Client: My target is a ubiquitin-like domain-containing protein from Rhizophagus, possibly just one domain of it.

Target sequence: MANISLNCLIVLVGDFNDVQCNAVHQTITISTGQHVSDLENAIRARLELEDVPLSLYQIHPGSVQENKIDSGDPISKYYKGQPDAEFFHVTVYSH

Starting nanobody: DVQLVESGGGSVQAGGSLRLSCAASGRGFIIYLMAWFRQAPGKEREFVVAILRPEGSTSYADSVKGRFTISVDNAKDTVYLQMNSLKPEDTAVYYCAAKAVPVRPSSPETYWGLGTQVTVSS

Backbone model:
């Protein structure tokens, strides 16, 4: 169990009828002993997105493919320790 | 850098169909939104449709709803625009656009293709 920092790219899905779908960077600290649902709640609290559905995807350096992260999973399924701080680790789509 | 290459434009009679493609390349970027815009002679560039890449959520301009359909092939980083029931008013240069950010955190930017001509004759 370790505290890790995840660089999240959070796509704020609003009206995107002119490429105005903005994205923001948030670094979230979470324990590998917590669940993805705890990460989702931390993101909601940071951005005041209470009760907003979120879709989370894992990104790895050297790959642009996004792999879905399931809310019910432990953080340790996707991150064993601190990933490379120079990269985005998670994309988040706020609906 | 993100590069967008459009194809599939051409001439068609009113009521016909065309399928546009936009291939994206940009190793080291997260491309989270792709869109089509169009510009007719003497008019401002206007929004046609956008799609969020992994989610597949779409937004269409009212003038094309029910006639145009966007889809994405994430394995090829390519979006498609199926244009049915074409009208002379759809005549324009169609531009692909993408919102992307480097995987090394930086600000998102919008990238544009060079466009492909669509001509619909009466």
């Amino acid at each position: 169990m370790a505290n890790i920092s995840l660089n999240c790219l959070i796509v704020l899905v609003g009206d995107f009828n002119d490429v105005q779908c903005n994205a923001v960077h948030q670094t979230i600290t979470i324990s590998t002993g917590q669940h993805v649902s705890d990460l989702e709640n931390a993101i909601r609290a940071r951005l005041e997105l209470e009760d907003v559905p979120l879709s989370l995807y894992q990104i790895h350096p050297g790959s642009v493919q996004e792999n879905k992260i399931d809310s019910g999973d432990p953080i340790s399924k996707y991150y064993k320790g601190q990933p490379d701080a120079e990269f985005f680790h998670v994309t988040v789509y706020s609906h | 850098d993100v590069q967008l290459v459009e194809s599939g434009g051409g001439s068609v009679q009113a009521g016909g169909s065309l399928r546009l493609s936009c291939a994206a390349s940009g190793r080291g970027f997260i491309i989270y939104l792709m869109a089509w815009f169009r510009q007719a002679p003497g008019k401002e560039r206007e929004f046609v449709v956008a799609i969020l890449r992994p989610e597949g959520s779409t937004s269409y301009a009212d003038s094309v709803k029910g006639r145009f359909t966007i889809s994405v092939d994430n394995a090829k980083d390519t979006v498609y625009l199926q244009m049915n029931s074409l009208k002379p008013e759809d005549t324009a240069v169609y531009y692909c656009a993408a919102k992307a950010v480097p995987v090394r955190p930086s600000s998102p930017e919008t990238y544009w293709g060079l466009g492909t001509q669509v001509t619909v004759s009466s």

Where does the nanobody sit?

Consultant: On a largely hydrophobic face of target strands, including L9, V11, Y57 and Y93, flanked by loops bearing F16, V19 and E86 to F88. Numbering is sequential along each chain. All structures and outcomes here are computed, not measured. Each candidate mutates the reference, the best binder so far, and is compared with it.

Client: I'm deciding whether to order T58Y+P108Y. Does it bind better or worse?

Consultant: Far worse, by prediction. Binder T58 grazes target F16 and P108 rests on target A23, but with both tyrosines no reliable pose emerges. Either ring might crowd the interface.

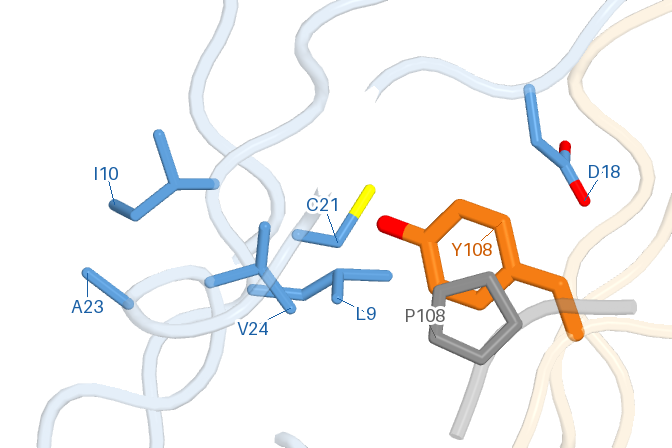
P108Y near target C21 and A23, with the old side chain gray, the new orange and target residues blue. Here and below, any dashes link polar atoms that lie close in one sampled model; some don't hold up in repeat predictions, and the text doesn't count them.

Client: Would P54A+S106G tighten or loosen the grip?

Consultant: Tighten it, the prediction says, so this becomes the reference. In CDR2, A54 keeps proline's contacts with target Y57 and Y93 and adds E66. In CDR3, G106 only brushes target F88, as serine does. Binder S57 and T110 gain target F16 and V19, respectively. Extra flexibility may help the loops settle, though neither mutation can take sole credit.

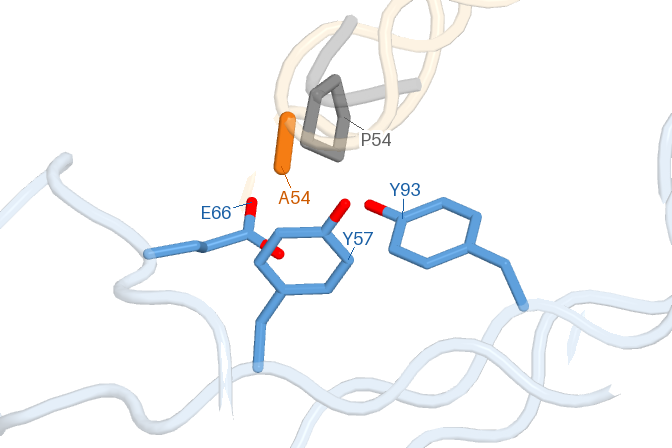
P54A with target Y57, E66 and Y93.

Client: Which direction does binding move with I51L+L52M?

Consultant: Downward, as modelled. Position 51 loses its faint touch on target F16. M52 keeps leucine's target partners, V13, F16 and Y93, and adds V11 and C21, but binder L33 loses F16. The longer side chain may disturb neighboring packing.

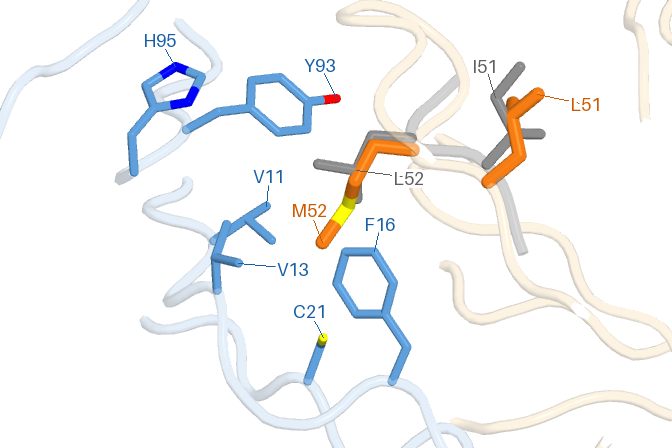
L52M and I51L with target V11, V13, F16 and C21.

Client: Is L52F+P108V a better or worse binder?

Consultant: Worse; predicted binding drops. F52 reaches target V11 and C21 but gives up F16, while V108 holds target A23 as proline does. Binder L33, F47 and S57 also shed contacts, suggesting the ring fits awkwardly.

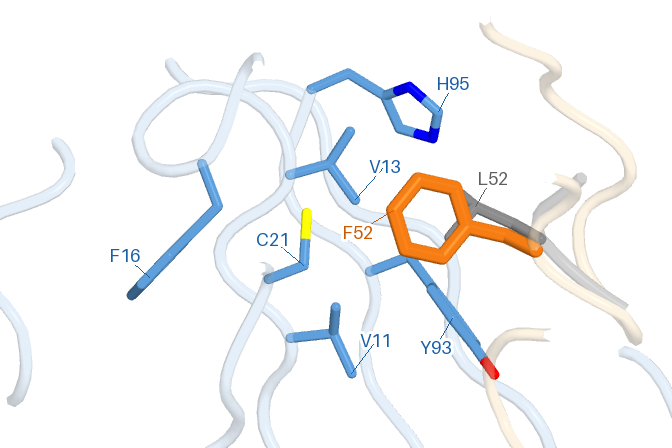
L52F with target V11, F16, C21 and Y93.

Client: Would A54I+K99Y strengthen or weaken the hold?

Consultant: Weaken it greatly, in the prediction. Binder A54 lies against target Y57, E66 and Y93, and K99 against target V19; the candidate has no dependable pose. Added bulk at either spot could be responsible.

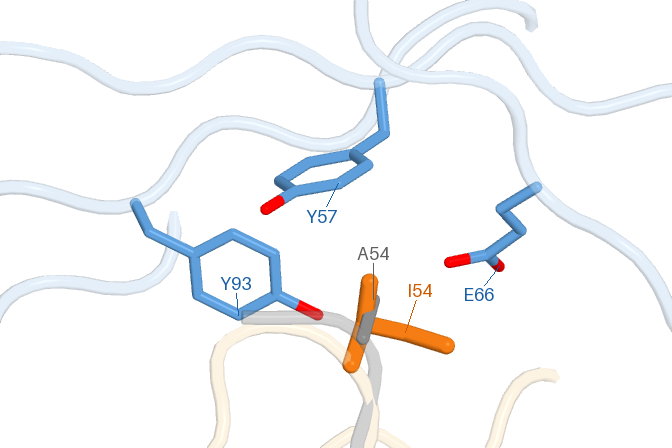
A54I with target Y57, E66 and Y93.

Client: Where does A35M+R104E take binding?

Consultant: Sharply downward, computationally. Binder R104 forms a salt bridge with target E86 and leans on F87, whereas E104 has no stable partner. The pose changes, and position 35 trades a glancing touch on target V19 for packing on V64. Charge repulsion is plausible, but the methionine may contribute.

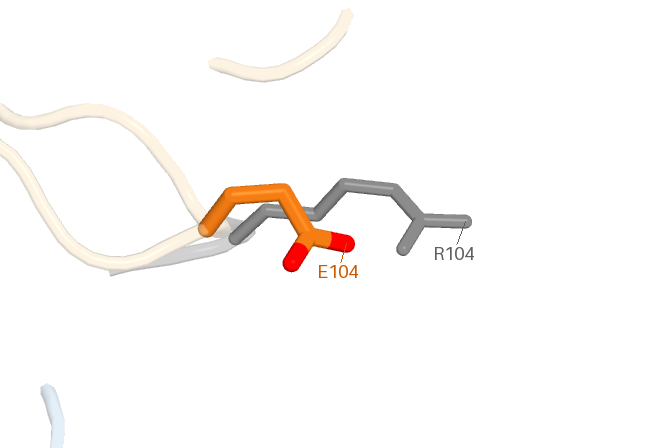
R104E, with the binders superimposed and no target residue near enough to draw.

Client: Should I expect better or worse binding from I31V+A50I?

Consultant: Expect much worse. Position 31 in CDR1 skims target E66 either way. I50 adds target V19 to alanine's F16 contact, but binder L33 loses F16, perhaps crowded out.

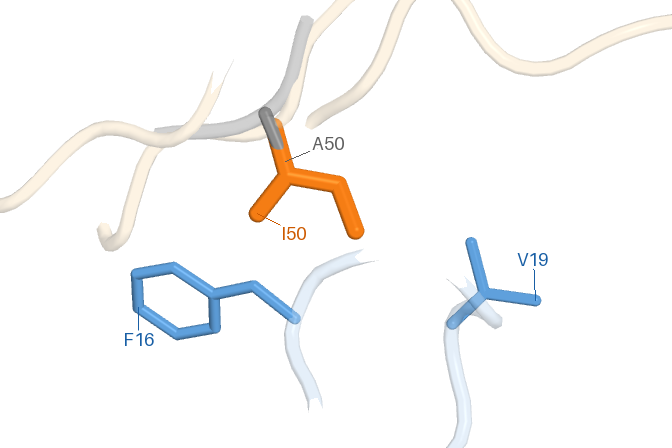
A50I with target F16 and V19.

Client: Would E55W+K99I tighten or loosen the grip?

Consultant: Loosen it considerably, as predicted. Binder E55 hydrogen-bonds to target H95 and lies against Y57; tryptophan keeps only packing on H95. I99 still meets target V19, but binder S57 and T110 lose their recently gained contacts. The missing polar bond may be part of the cost.

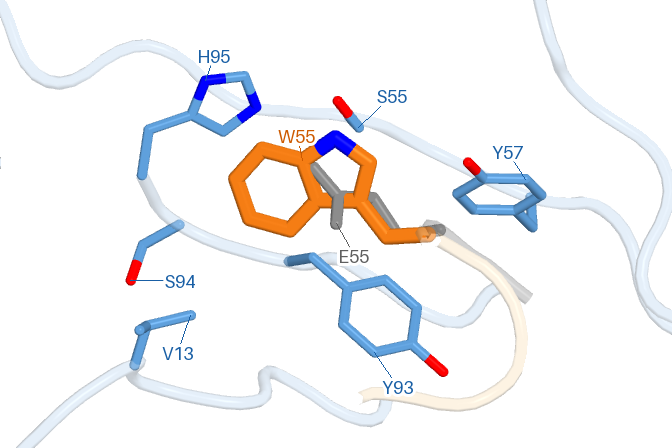
E55W with target S55, Y57 and H95.

Client: Which way does binding go with F29Y+P105L?

Consultant: Upward in the model, making this the reference. Position 29 has no lasting target contact before or after. In CDR3, L105 keeps proline's contacts with target H25, F87 and F88 and extends to N7 and E86. Leucine's reach across this aromatic patch is the likelier cause, though the mutations come together.

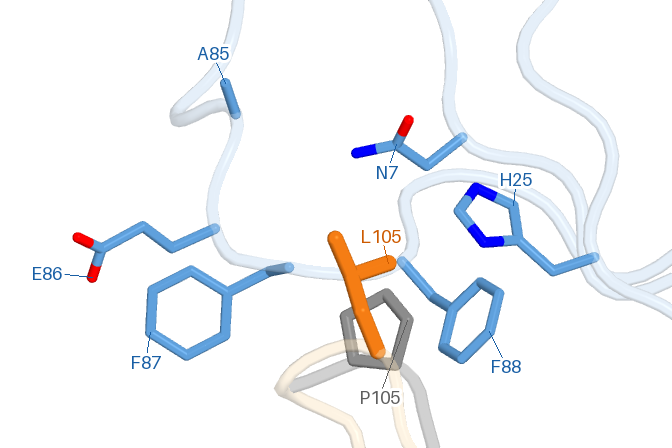
P105L with target N7, H25, E86, F87 and F88.

Client: Would G28N be a better or worse binder to order?

Consultant: Neither; predicted binding is about the same, and the reference stands. Neither residue at this CDR1 position engages the target steadily.

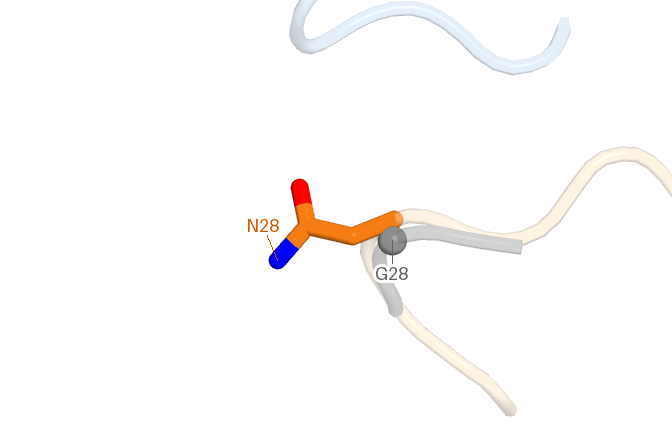
G28N, with no target residue near enough to draw.

Client: Does A97N firm up or relax the grip?

Consultant: It is predicted to firm it up, and becomes the reference. At the base of CDR3, alanine grazes target V19, while asparagine makes no steady contact. Binder F47 gains V19, yet I30 loses target L9, F37 loses target D18, and Y32 loses its hydrogen bond to the target C21 backbone. These contacts don't explain the gain.

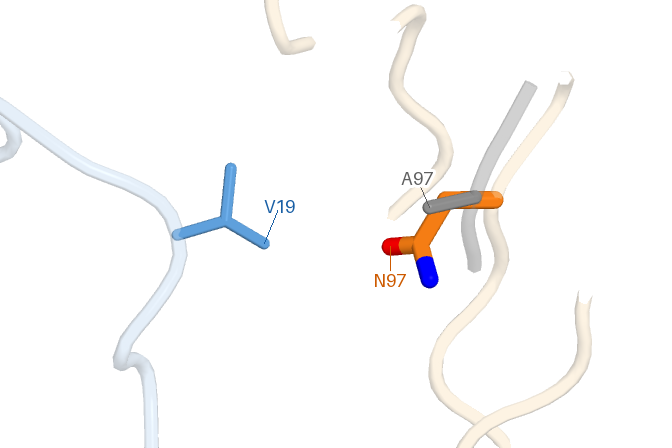
A97N with target V19.

Client: Which direction does binding move with L52Y+N97G?

Consultant: Downward, by prediction. Y52 gains target V11 but loses F16, and binder L33, A50 and F47 each lose a contact. Position 97 stays clear of the target, although it could matter indirectly. Like methionine and phenylalanine, tyrosine may suit position 52 less well than leucine.

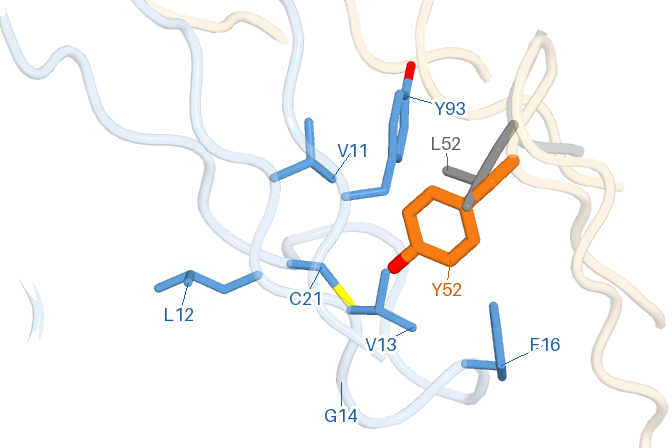
L52Y with target V11, V13, F16 and Y93.

Client: Does S59Y bind better or worse?

Consultant: Worse; modelled binding falls. In CDR2, S59 hydrogen-bonds to the target F16 backbone. Tyrosine packs on target V13 and F16 but forfeits that bond, and binder L52 loses F16. Despite a new backbone bond between binder L105 and target E86, the small hydroxyl seems the better fit.

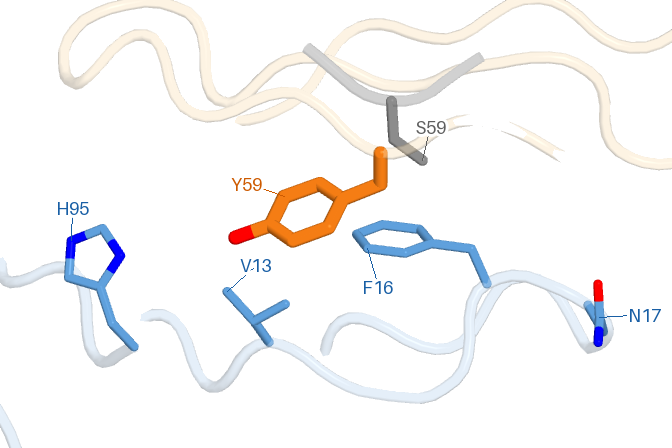
S59Y with target V13, F16 and N17.

Client: Would V101I+L105D tighten or loosen the hold?

Consultant: Loosen it markedly, the prediction says. I101 keeps valine's target partners, L9 and F88, but D105 retains none of leucine's. A carboxylate probably suits the aromatic patch and acidic target E86 poorly, though I101 may share the blame.

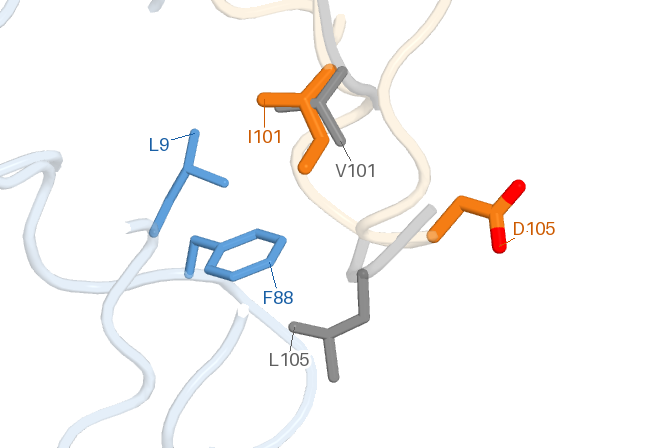
L105D and V101I, with the binders superimposed and target L9 and F88 drawn.

Client: How does binding shift with A54K+E55G?

Consultant: Downward, as computed. K54 keeps alanine's contacts, including target E66, without a salt bridge appearing. G55 surrenders glutamate's hydrogen bonds to target S55 and H95 and most of its packing, which plausibly drives the drop.

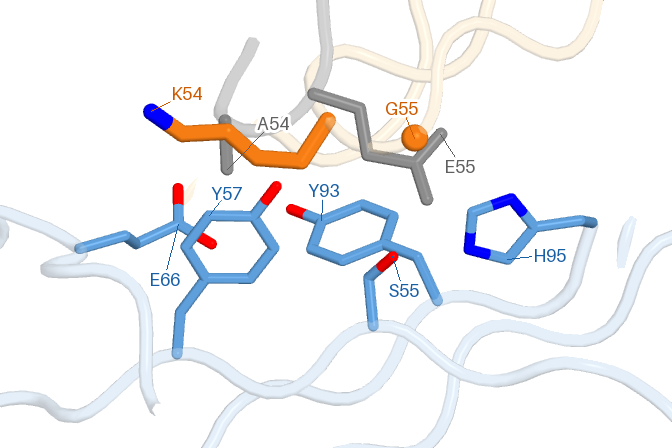
A54K and E55G with target S55, Y57, E66 and H95.

Client: Is R53F+V101I better or worse for binding?

Consultant: Predicted to be far worse. Binder R53 brushes target V64 and E66, while phenylalanine finds no stable partner. I101 keeps target L9 but loses F88. Both I101 candidates also lose the contacts of binder Y32 with target A23 and binder L33 with target V19, hinting that the extra carbon is disruptive.

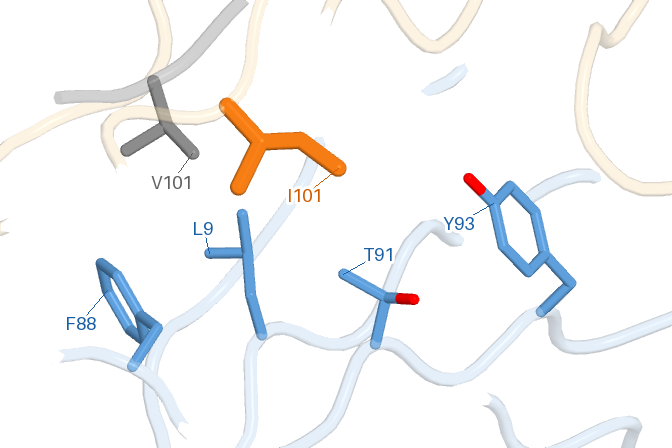
V101I with target L9, F88, T91 and Y93.

Client: Which design is best overall?

Consultant: The one carrying F29Y+P54A+A97N+P105L+S106G, predicted to bind far better than the start, with a confidently modelled interface.

Final nanobody: DVQLVESGGGSVQAGGSLRLSCAASGRGYIIYLMAWFRQAPGKEREFVVAILRAEGSTSYADSVKGRFTISVDNAKDTVYLQMNSLKPEDTAVYYCNAKAVPVRLGSPETYWGLGTQVTVSS

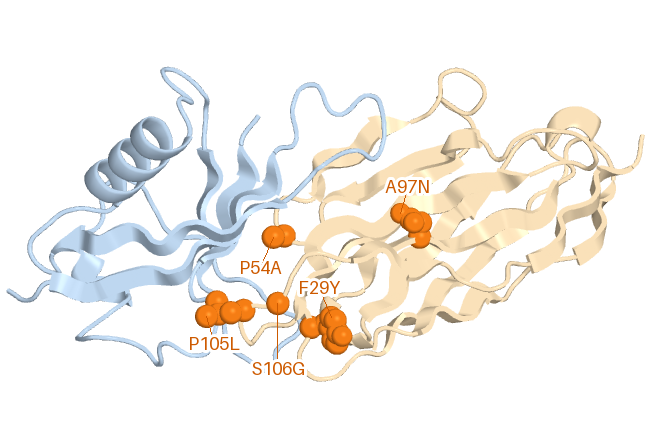
The final complex, with the target pale blue, the binder pale orange and side chains differing from the start as orange spheres.

Client: So what does this target want from a binder?

Consultant: The predictions favor close-fitting hydrophobic side chains: binder L33, A50 and L52 around target F16, I30 and V101 on target F88, Y32 over target L9, V11 and Y93, and L105 against target H25, F87 and F88. Small A54 suits target Y57 and Y93.

They also favor well-placed polar bonds: binder E55 to target S55 and H95, S59 to the target F16 backbone, R104 to target E86, and the V103 backbone to that of target F88. Binder N97 is favored without a clear contact explanation.

They disfavor extra bulk at binder 50, 52, 54, 59 and 101, acids at 104 and 105, and replacing E55 or K99. Except for position 59, those warnings rest on paired mutations, so individual blame is uncertain.